The target is VacJ from Flavobacteriales.

Target sequence: MILHPTINRSVLLVIPKQPFYDWSNTLFPDLEPTTLAEIDEYNSYLLEDELFIDNPKKELKKYWKKIFINELYGQCMDDTTFPHLTWKLFTEWFDFHRSAVISDLTKDPLYTIDYDE

Starting antibody Fv, numbered sequentially along each chain: VH: EVQLQESGPSLVKPSQTLSLTCSVTGDSVTSFHQSWIRKFPGNKLEYMGYISYDGSTYYHPSLKSRISITRDTSKNQHYLQLSSVTTEDTATYYCANGGLSYWGEGTLVTVSA VL: DIVLTQSPATLSVTPGDSVSLSCRASQSVYLNLHWYQQKSHESPRLLIKYVDFSMSGIPSRFSGSGSGTDFTLSINSVETEDFGMYFCQQDYDDQYTFGGGTKLEIK

Co-folded model of the target and the binder:
């Protein structure tokens, strides 16, 4: 018995690693450093529904720069502090978890929220 | 805020080396990395390469045999060297930050006999 | 090599018109597409990063859309200060290729 239909998307959870926090901590040297042991809220990204992906790295290759820049802007609006974006750096700074089966338990359609402030 | 300014000779003879300096001022200069871009007559833009805050470099493959990007962090300066120039290297040269969100004013370099 | 083809080469418009500038990639660049403005005697100015992320200080009349191979820069109600050149640029590969540009000029 299928209780709820799934949506045509997968979800990627992006989990920063210590090198990301090390960089972020250099931006505010007068504050206490953030470490992995602290409770953090992680960003999730909707991706195409590719149920039979045999190489999850391939799908990530499509979007990793947009994900990386979004994570950096979450720490600092001044992009003169940003490293050069490379695949090596991205995979060193983040872990990822992908969920291919997503059920929307609500009835309202999805919409975007404008954070224009 | 970051400010960038290109400087160097405006006329270079064929077969010589084009040398330009980017002077960087602002709050985050020591962590700054920098790109070089040029604009040819006819509005064609070409990304030339960058140097990162850790000193690592990238060069466009078409230029790789002729280009060198270096820096002097004590002077907050970055340098472009392009060897064996021809008239086809005539362009306005810009320095910019690595994200290309801040650009210098540009300097026209003419390669002519 | 990835080639970015911008069309039209020139747009002649009256202030107040809304316009769309096209950028087409020879192969998919996914979301790795950026837009720049260059006015006469000025340096290029980054408007939009990664298709639709507007840089700080860019008027809300500028917006970007698209994915893969087809991208659009939209200017809603063109103002006199908007005239100049517009370039797209990709960074999917290490070439960081620019398009040939679209000139936005007064009619």
């Amino acid at each position: 018995m299928i209780l709820h239909p799934t949506i045509n998307r997968s979800v990627l959870l992006v989990i920063p690693k210590q090198p990301f926090y090390d960089w972020s901590n250099t931006l505010f040297p007068d504050l206490e450093p953030t470490t992995l042991a602290e409770i953090d809220e992680y960003n999730s990204y909707l991706l195409e529904d590719e149920l039979f992906i045999d190489n999850p790295k391939k799908e990530l290759k499509k979007y990793w720069k947009k994900i990386f820049i979004n994570e950096l802007y979450g720490q600092c609006m001044d992009d003169t502090t940003f490293p050069h974006l490379t695949w090596k750096l991205f995979t060193e700074w983040f872990d990822f978890h992908r969920s291919a089966v997503i059920s929307d338990l609500t009835k309202d359609p999805l919409y975007t929220i404008d954070y224009d402030e | 805020e970051v400010q960038l300014q290109e400087s160097g000779p405006s006329l270079v003879k064929p077969s010589q080396t084009l040398s330009l300096t980017c002077s960087v001022t602002g709050d985050s200069v020591t962590s700054f990395h920098q790109s070089w871009i040029r604009k040819f007559p006819g509005n064609k833009l070409e990304y030339m390469g960058y140097i990162s805050y850790d000193g690592s470099t990238y060069y466009h493959p078409s230029l790789k045999s002729r280009i060198s990007i270096t820096r002097d962090t004590s002077k907050n300066q970055h340098y472009l060297q392009l060897s064996s120039v021809t008239t086809e290297d005539t362009a306005t040269y810009y320095c910019a930050n690595g994200g290309l969100s801040y650009w210098g004013e540009g300097t026209l370099v003419t390669v002519s006999a | 090599d990835i080639v970015l083809t911008q069309s039209p080469a020139t747009l002649s418009v009256t202030p107040g018109d809304s316009v769309s500038l096209s950028c087409r990639a020879s192969q998919s660049v996914y979301l790795n597409l950026h837009w720049y403005q260059q006015k006469s005697h000025e340096s290029p100015r980054l408007l939009i990063k990664y298709v639709d992320f507007s840089m700080s200080g860019i008027p809300s009349r500028f917006s970007g859309s698209g994915s893969g191979t087809d991208f659009t820069l939209s200017i809603n109600s063109v103002e006199t200060e908007d005239f100049g050149m517009y370039f797209c640029q990709q960074d999917y590969d290490d070439q960081y290729t620019f398009g040939g540009g679209t000139k936005l000029e007064i009619k």

All structures and binding effects described here come from prediction, and none from laboratory measurement.

## Variant 1

Two light-chain mutations, D to E at position 52 and Y to T at position 96, give a large predicted loss relative to the starting design. D52 in CDR-L2 forms a salt bridge with target K66, while Y96 in CDR-L3 only grazes target H84. Glutamate keeps the charge but lengthens the side chain, and threonine removes a ring. The variant cannot be placed reliably, so either could be responsible.

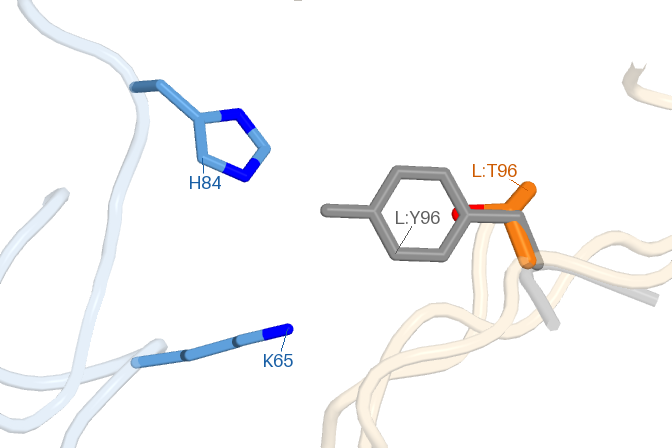
Light-chain Y to T at position 96, overlaid on the earlier pose near target K65 and H84, with the old side chain gray, the new one orange and target residues blue. In every panel, a dashed line is a polar contact in that particular model; the text goes by what most predictions agree on, which may be fewer bonds.

## Variant 2

Heavy-chain S to H at position 31 and Y to T at position 50 are strongly disfavored by the calculation. S31 in CDR-H1 has no consistent target contact, whereas Y50 in CDR-H2 packs against and hydrogen-bonds to target H84. Threonine is probably too short to do the same, although no dependable pose confirms this.

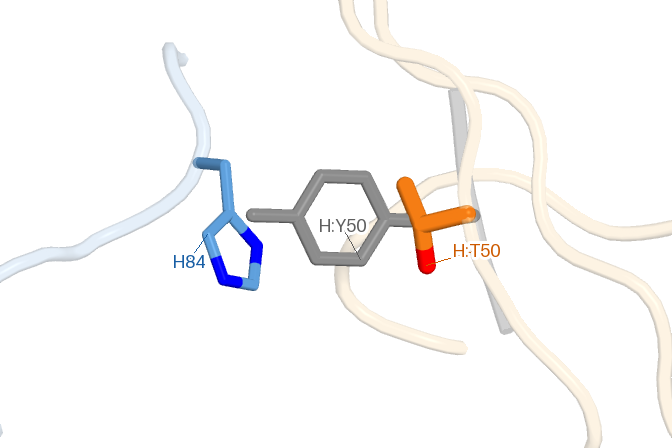
Heavy-chain Y to T at position 50, overlaid on the earlier pose near target H84.

## Variant 3

With light-chain L to Y at position 31 and D to S at position 91, the design ranks lower. L31 in CDR-L1 rests against target Y63 and K66, and D91 in CDR-L3 holds target K65 through a salt bridge and a backbone hydrogen bond. The new pose is uncertain, but tyrosine may crowd the helix, and serine cannot pair its charge with the lysine as aspartate does, being neutral.

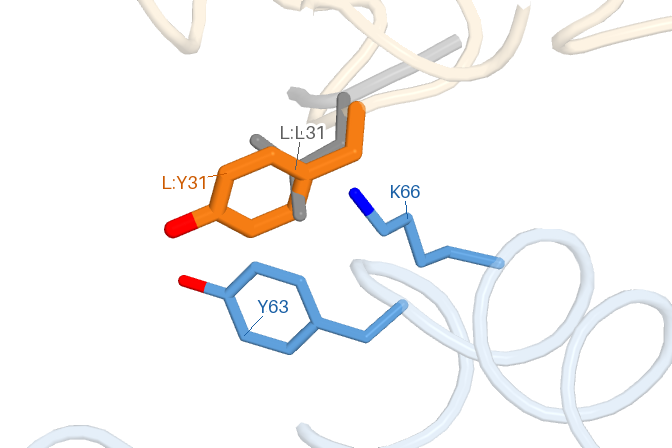
Light-chain L to Y at position 31, overlaid on the earlier pose near target Y63 and K66.

## Variant 4

Light-chain Y to W at position 30 and Y to F at position 50 are together predicted to be harmful. Y30 in CDR-L1 touches target K62. Y50 in CDR-L2 lies against target K65, K66 and I69, with its backbone hydrogen-bonded to K66. Both positions stay aromatic, yet no reliable pose emerges, suggesting that ring size at 30 or the hydroxyl at 50 matters.

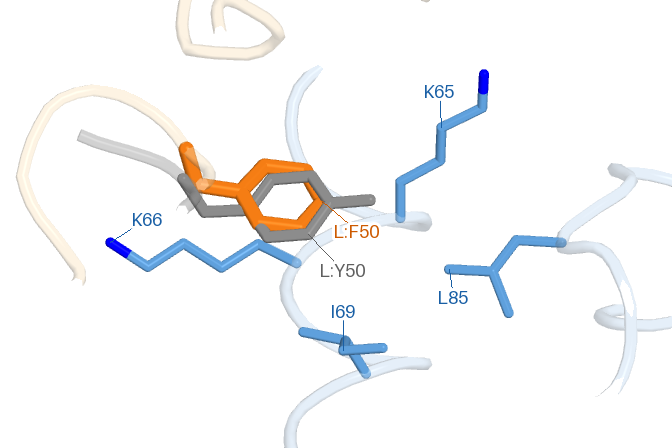
Light-chain Y to F at position 50, with target K65, K66, I69 and L85.

## Variant 5

A large predicted loss follows light-chain K to S at position 49 and D to Y at position 91. Framework K49 only brushes target Y73. Replacing D91 puts a bulky neutral ring where an acid meets target K65, a plausible cause, though the mutations are not separated and the pose is unresolved.

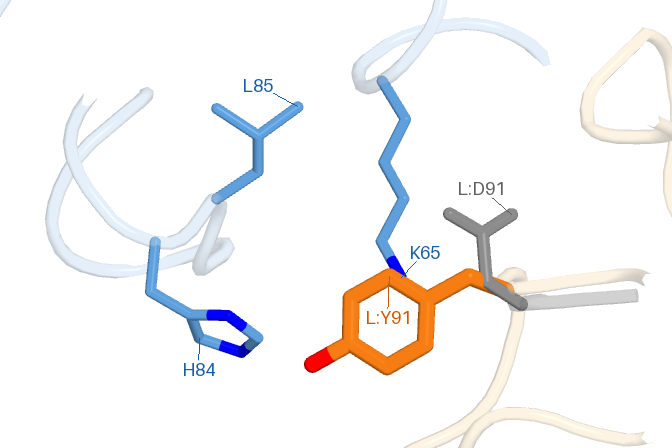
Light-chain D to Y at position 91, overlaid on the earlier pose near target K65, H84 and L85.

## Variant 6

Light-chain Y to E at position 50 and D to W at position 52 yield what is expected to be a much weaker binder, with no dependable placement. CDR-L2 keeps one aromatic and one acidic residue here, but their positions are exchanged. The ring against target K65, K66 and I69 and the acid paired with K66 appear not to be interchangeable.

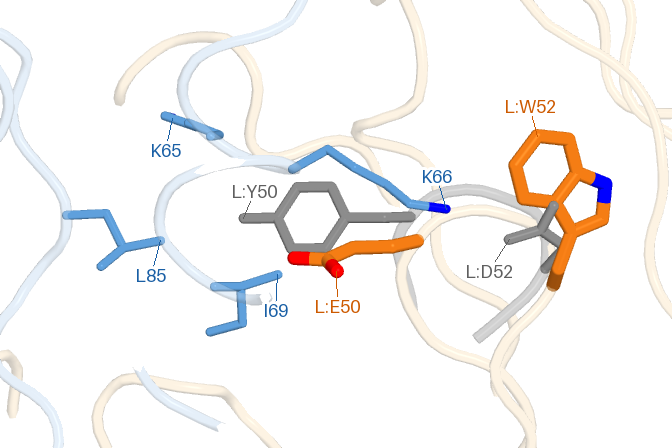
Light-chain Y to E at position 50 and D to W at position 52, overlaid on the earlier pose near target K65, K66, I69 and L85.

## Variant 7

The calculation disfavors heavy-chain F to R at position 32 combined with Y to P at position 50. F32 in CDR-H1 has only marginal contact with target T80. Proline offers neither the aromatic ring nor the hydroxyl that Y50 presents to target H84, and it may distort the backbone. With the pose undetermined, the added charge at 32 could also contribute.

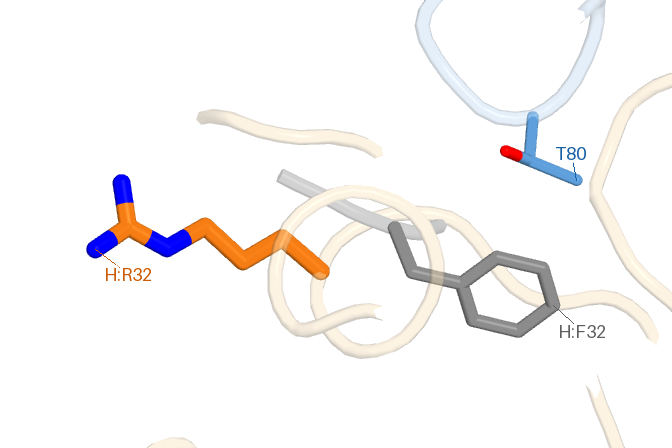
Heavy-chain F to R at position 32, overlaid on the earlier pose near target T80.

## Variant 8

Light-chain L to A at position 31 alone ranks lower. The variant has no reliable pose, but alanine is probably too small to reproduce leucine's packing against target Y63 and K66. Considered with variant 3, this suggests that a medium-sized hydrophobic side chain suits the site.

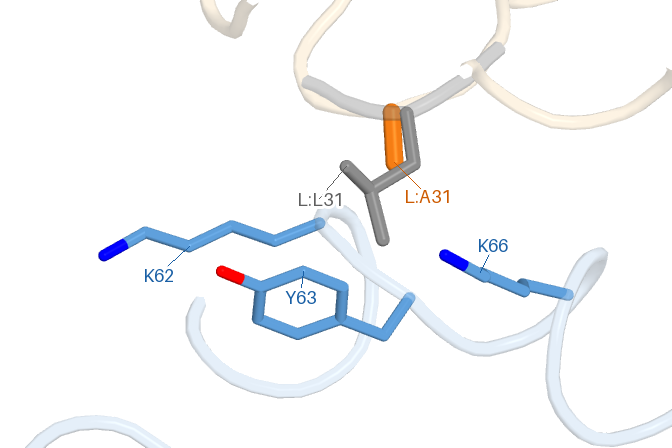
Light-chain L to A at position 31, with target K62, Y63 and K66.

## Variant 9

Heavy-chain H to W at position 33 gives a predicted gain and is carried forward as the best design so far. This CDR-H1 position contacts target P83 and H84 both before and after, and the larger ring probably covers the loop more fully. Heavy-chain S52 gains packing and a hydrogen bond with H84. The gain comes despite losing the heavy-chain Y50 hydrogen bond to H84 and the light-chain D91 salt bridge to target K65.

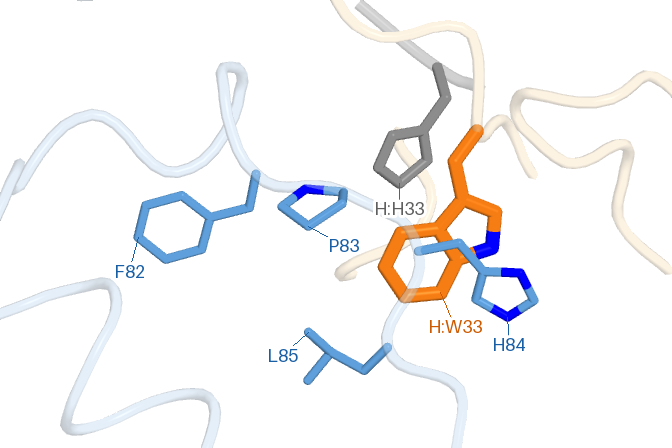
Heavy-chain H to W at position 33, with target F82, P83, H84 and L85.

## Variant 10

Heavy-chain T to S at position 30 and W to H at position 33 rank below the best design so far. In CDR-H1, position 30 loses its faint contact with target T80 and T81, and position 33 keeps target H84 but releases P83. Heavy-chain Y53 picks up P83 and the two bonds lost in variant 9 return, while heavy-chain S52 leaves H84. This is consistent with tryptophan being useful in this background.

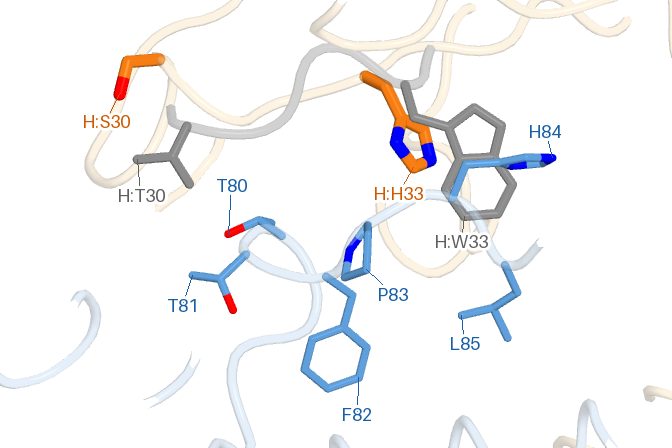
Heavy-chain W to H at position 33 and T to S at position 30, with target residues T80 through L85.

## Variant 11

Heavy-chain W to R at position 33 with light-chain M to I at position 55 is predicted to be very harmful. M55 in CDR-L2 only skims target Y73 and D79, while W33 packs against target P83 and H84. A flexible, charged arginine may be a poor substitute for that ring, but the variant has no trustworthy pose.

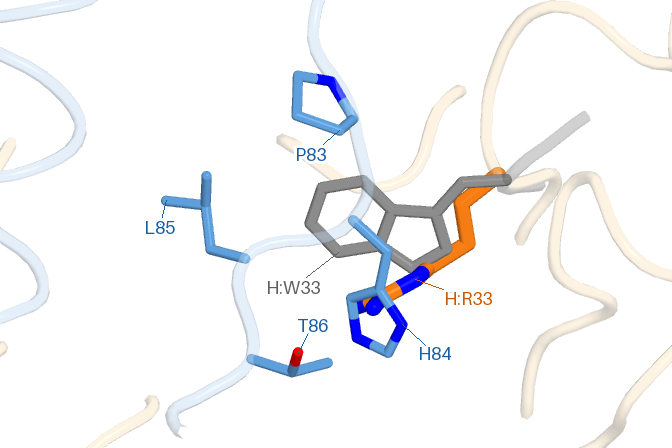
Heavy-chain W to R at position 33, overlaid on the earlier pose near target P83, H84, L85 and T86.

## Variant 12

Light-chain Y to R at position 50 and D to N at position 91 rank far lower, with an unresolved pose. Arginine brings positive charge to the site where tyrosine packs against target K65, K66 and I69. Asparagine could retain the backbone hydrogen bond to K65 but removes a negative charge. Both mutations plausibly suit this lysine-rich helix less well.

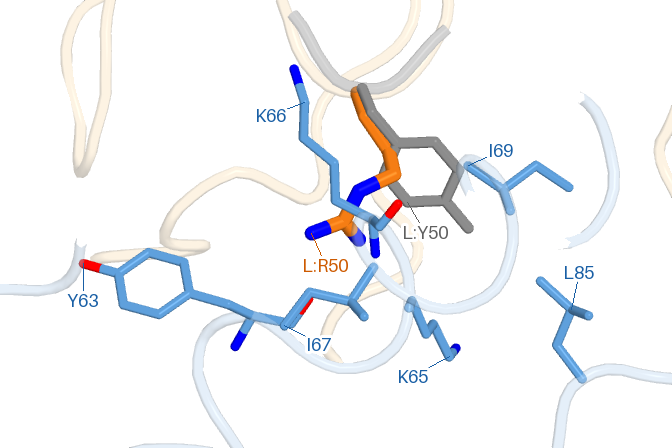
Light-chain Y to R at position 50, overlaid on the earlier pose near target Y63, K65, K66, I67, I69 and L85.

## Variant 13

On its own, light-chain Y to N at position 50 produces a large predicted loss and leaves the placement uncertain. Asparagine can still offer a backbone hydrogen bond to target K66, so the likely deficit is the tyrosine side chain, whose broad ring covers target I69 and the nonpolar stems of K65 and K66.

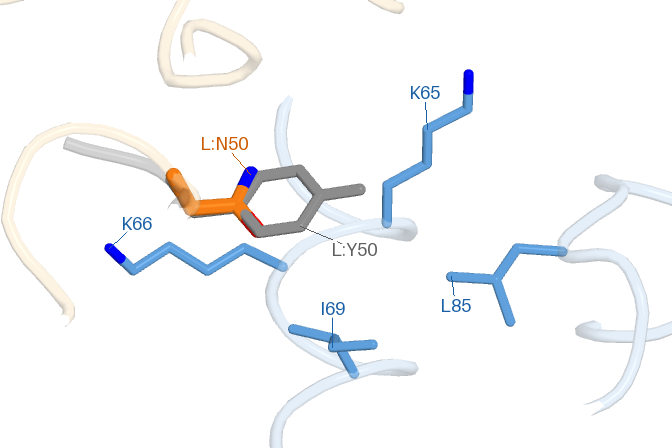
Light-chain Y to N at position 50, with target K65, K66, I69 and L85.

## Variant 14

Heavy-chain G to M at position 99 and light-chain S to R at position 54 are favored by the calculation, and both are retained. Neither original residue contacts the target consistently. M99 in CDR-H3 now packs against target I69, D79 and F82, and R54 in CDR-L2 forms salt bridges with target D114 and D116. Heavy-chain W33 also reaches target L85, heavy-chain N97 hydrogen-bonds to D79, and light-chain S60 meets target E117. Added packing and charge pairing could each contribute.

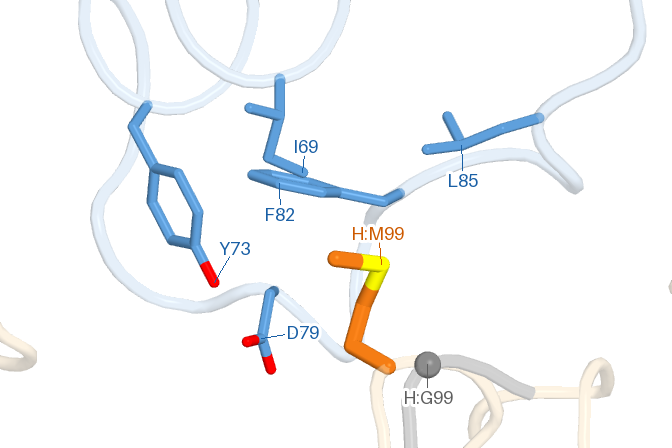
Heavy-chain G to M at position 99, with target I69, Y73, D79, F82 and L85.

## Variant 15

Heavy-chain S to L at position 52 and light-chain D to E at position 94 give a design expected to be a stronger binder, which becomes the best design so far. In CDR-H2, leucine packs against target H84 as serine does, perhaps with more nonpolar surface. In CDR-L3, glutamate just reaches H84, whereas aspartate has no consistent contact. These small contact changes do not clearly explain the gain.

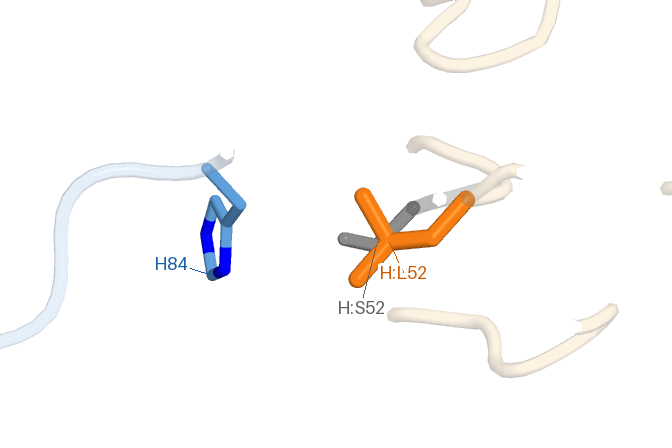
Heavy-chain S to L at position 52, with target H84.

## Variant 16

Heavy-chain T to S at position 30 and W to H at position 33, repeated in this newer background, are predicted to be harmless but are not adopted. Serine loses threonine's packing on target T81 and its hydrogen bonds to the T80 and T81 backbone. Histidine keeps target P83 and trades H84 for a hydrogen bond to the F82 backbone. New contacts from heavy-chain S28, F32 and M99 to target D78, T80 and I69, respectively, may compensate. The contrast with variant 10 suggests that this pair's effect depends on context.

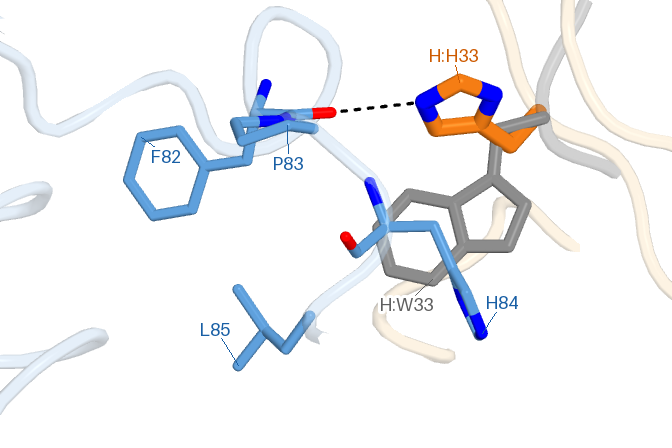
Heavy-chain W to H at position 33, with target F82, P83, H84 and L85.

## Variant 17

Light-chain F to Y at position 53 and R to K at position 54 leave the ranking about level and are not kept. In CDR-L2, tyrosine retains target Y73 but loses I69, and lysine lacks arginine's salt bridge to target D114. Heavy-chain S31 gains a backbone-to-backbone hydrogen bond with target T80. The salt bridge therefore appears dispensable here.

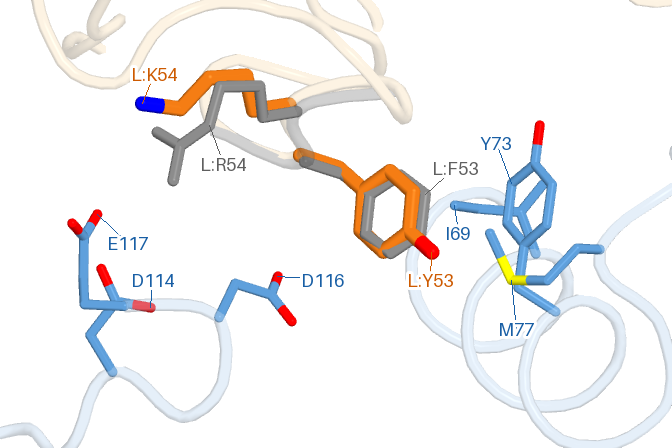
Light-chain F to Y at position 53 and R to K at position 54, with target I69, Y73, M77, D114, D116 and E117.

## Variant 18

Heavy-chain W to F at position 33 and M to H at position 99 give no clear predicted change and are not carried forward. Phenylalanine keeps target H84 but loses P83. H99 preserves methionine's packing against target D79 and F82, and adds L85 and a hydrogen bond to the P83 backbone, possibly offsetting the smaller ring at 33.

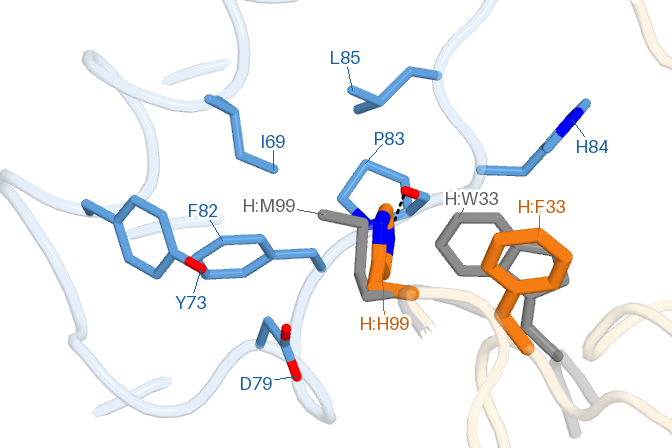
Heavy-chain M to H at position 99 and W to F at position 33, with target I69, Y73, D79 and F82 through L85.

## Final design and target preferences

Variant 15 is the best overall and ranks far above the start, with moderate confidence in its predicted interface. It carries heavy-chain W33, L52 and M99 and light-chain R54 and E94.

Final sequence: VH: EVQLQESGPSLVKPSQTLSLTCSVTGDSVTSFWQSWIRKFPGNKLEYMGYILYDGSTYYHPSLKSRISITRDTSKNQHYLQLSSVTTEDTATYYCANGMLSYWGEGTLVTVSA VL: DIVLTQSPATLSVTPGDSVSLSCRASQSVYLNLHWYQQKSHESPRLLIKYVDFRMSGIPSRFSGSGSGTDFTLSINSVETEDFGMYFCQQDYDEQYTFGGGTKLEIK

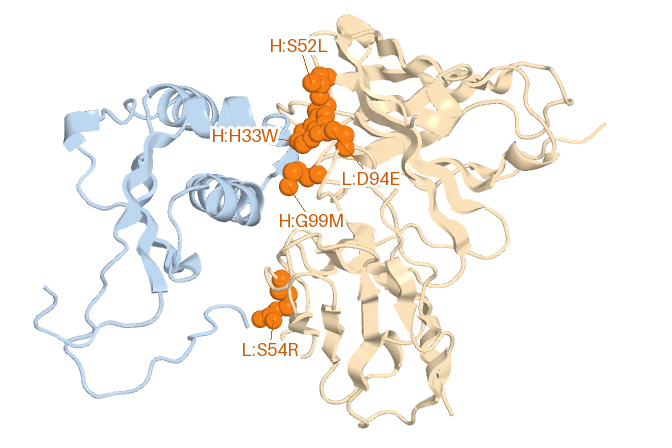
The final complex, with the target pale blue, the binder pale orange and side chains that differ from the start as orange spheres.

Along the target helix from K62 to Y73, the predictions favor light-chain packing supported by negative charge. Single mutations support leucine at light-chain 31 and, most strongly, tyrosine at 50. Aspartates at light-chain 52 and 91, facing K66 and K65, also look worth keeping, although they are only tested in paired mutations. Light-chain 53 accepts either F or Y against Y73.

Around target D79 to H84, the predictions favor a ring at heavy-chain 33, with tryptophan the best supported, and tyrosine at heavy-chain 50. Leucine at heavy-chain 52 and a substantial side chain at 99, methionine or histidine, fit the highest-ranking designs. Heavy-chain T30, N97 and S101 supply hydrogen bonds to the D79 to T81 stretch. Arginine at light-chain 54 can reach target D114 but seems optional.

The calculations argue against shrinking light-chain 31 or 50. Less directly, they disfavor charge at light-chain 50, removal of the acids facing the target lysines, arginine at heavy-chain 33 and loss of the aromatic ring at heavy-chain 50.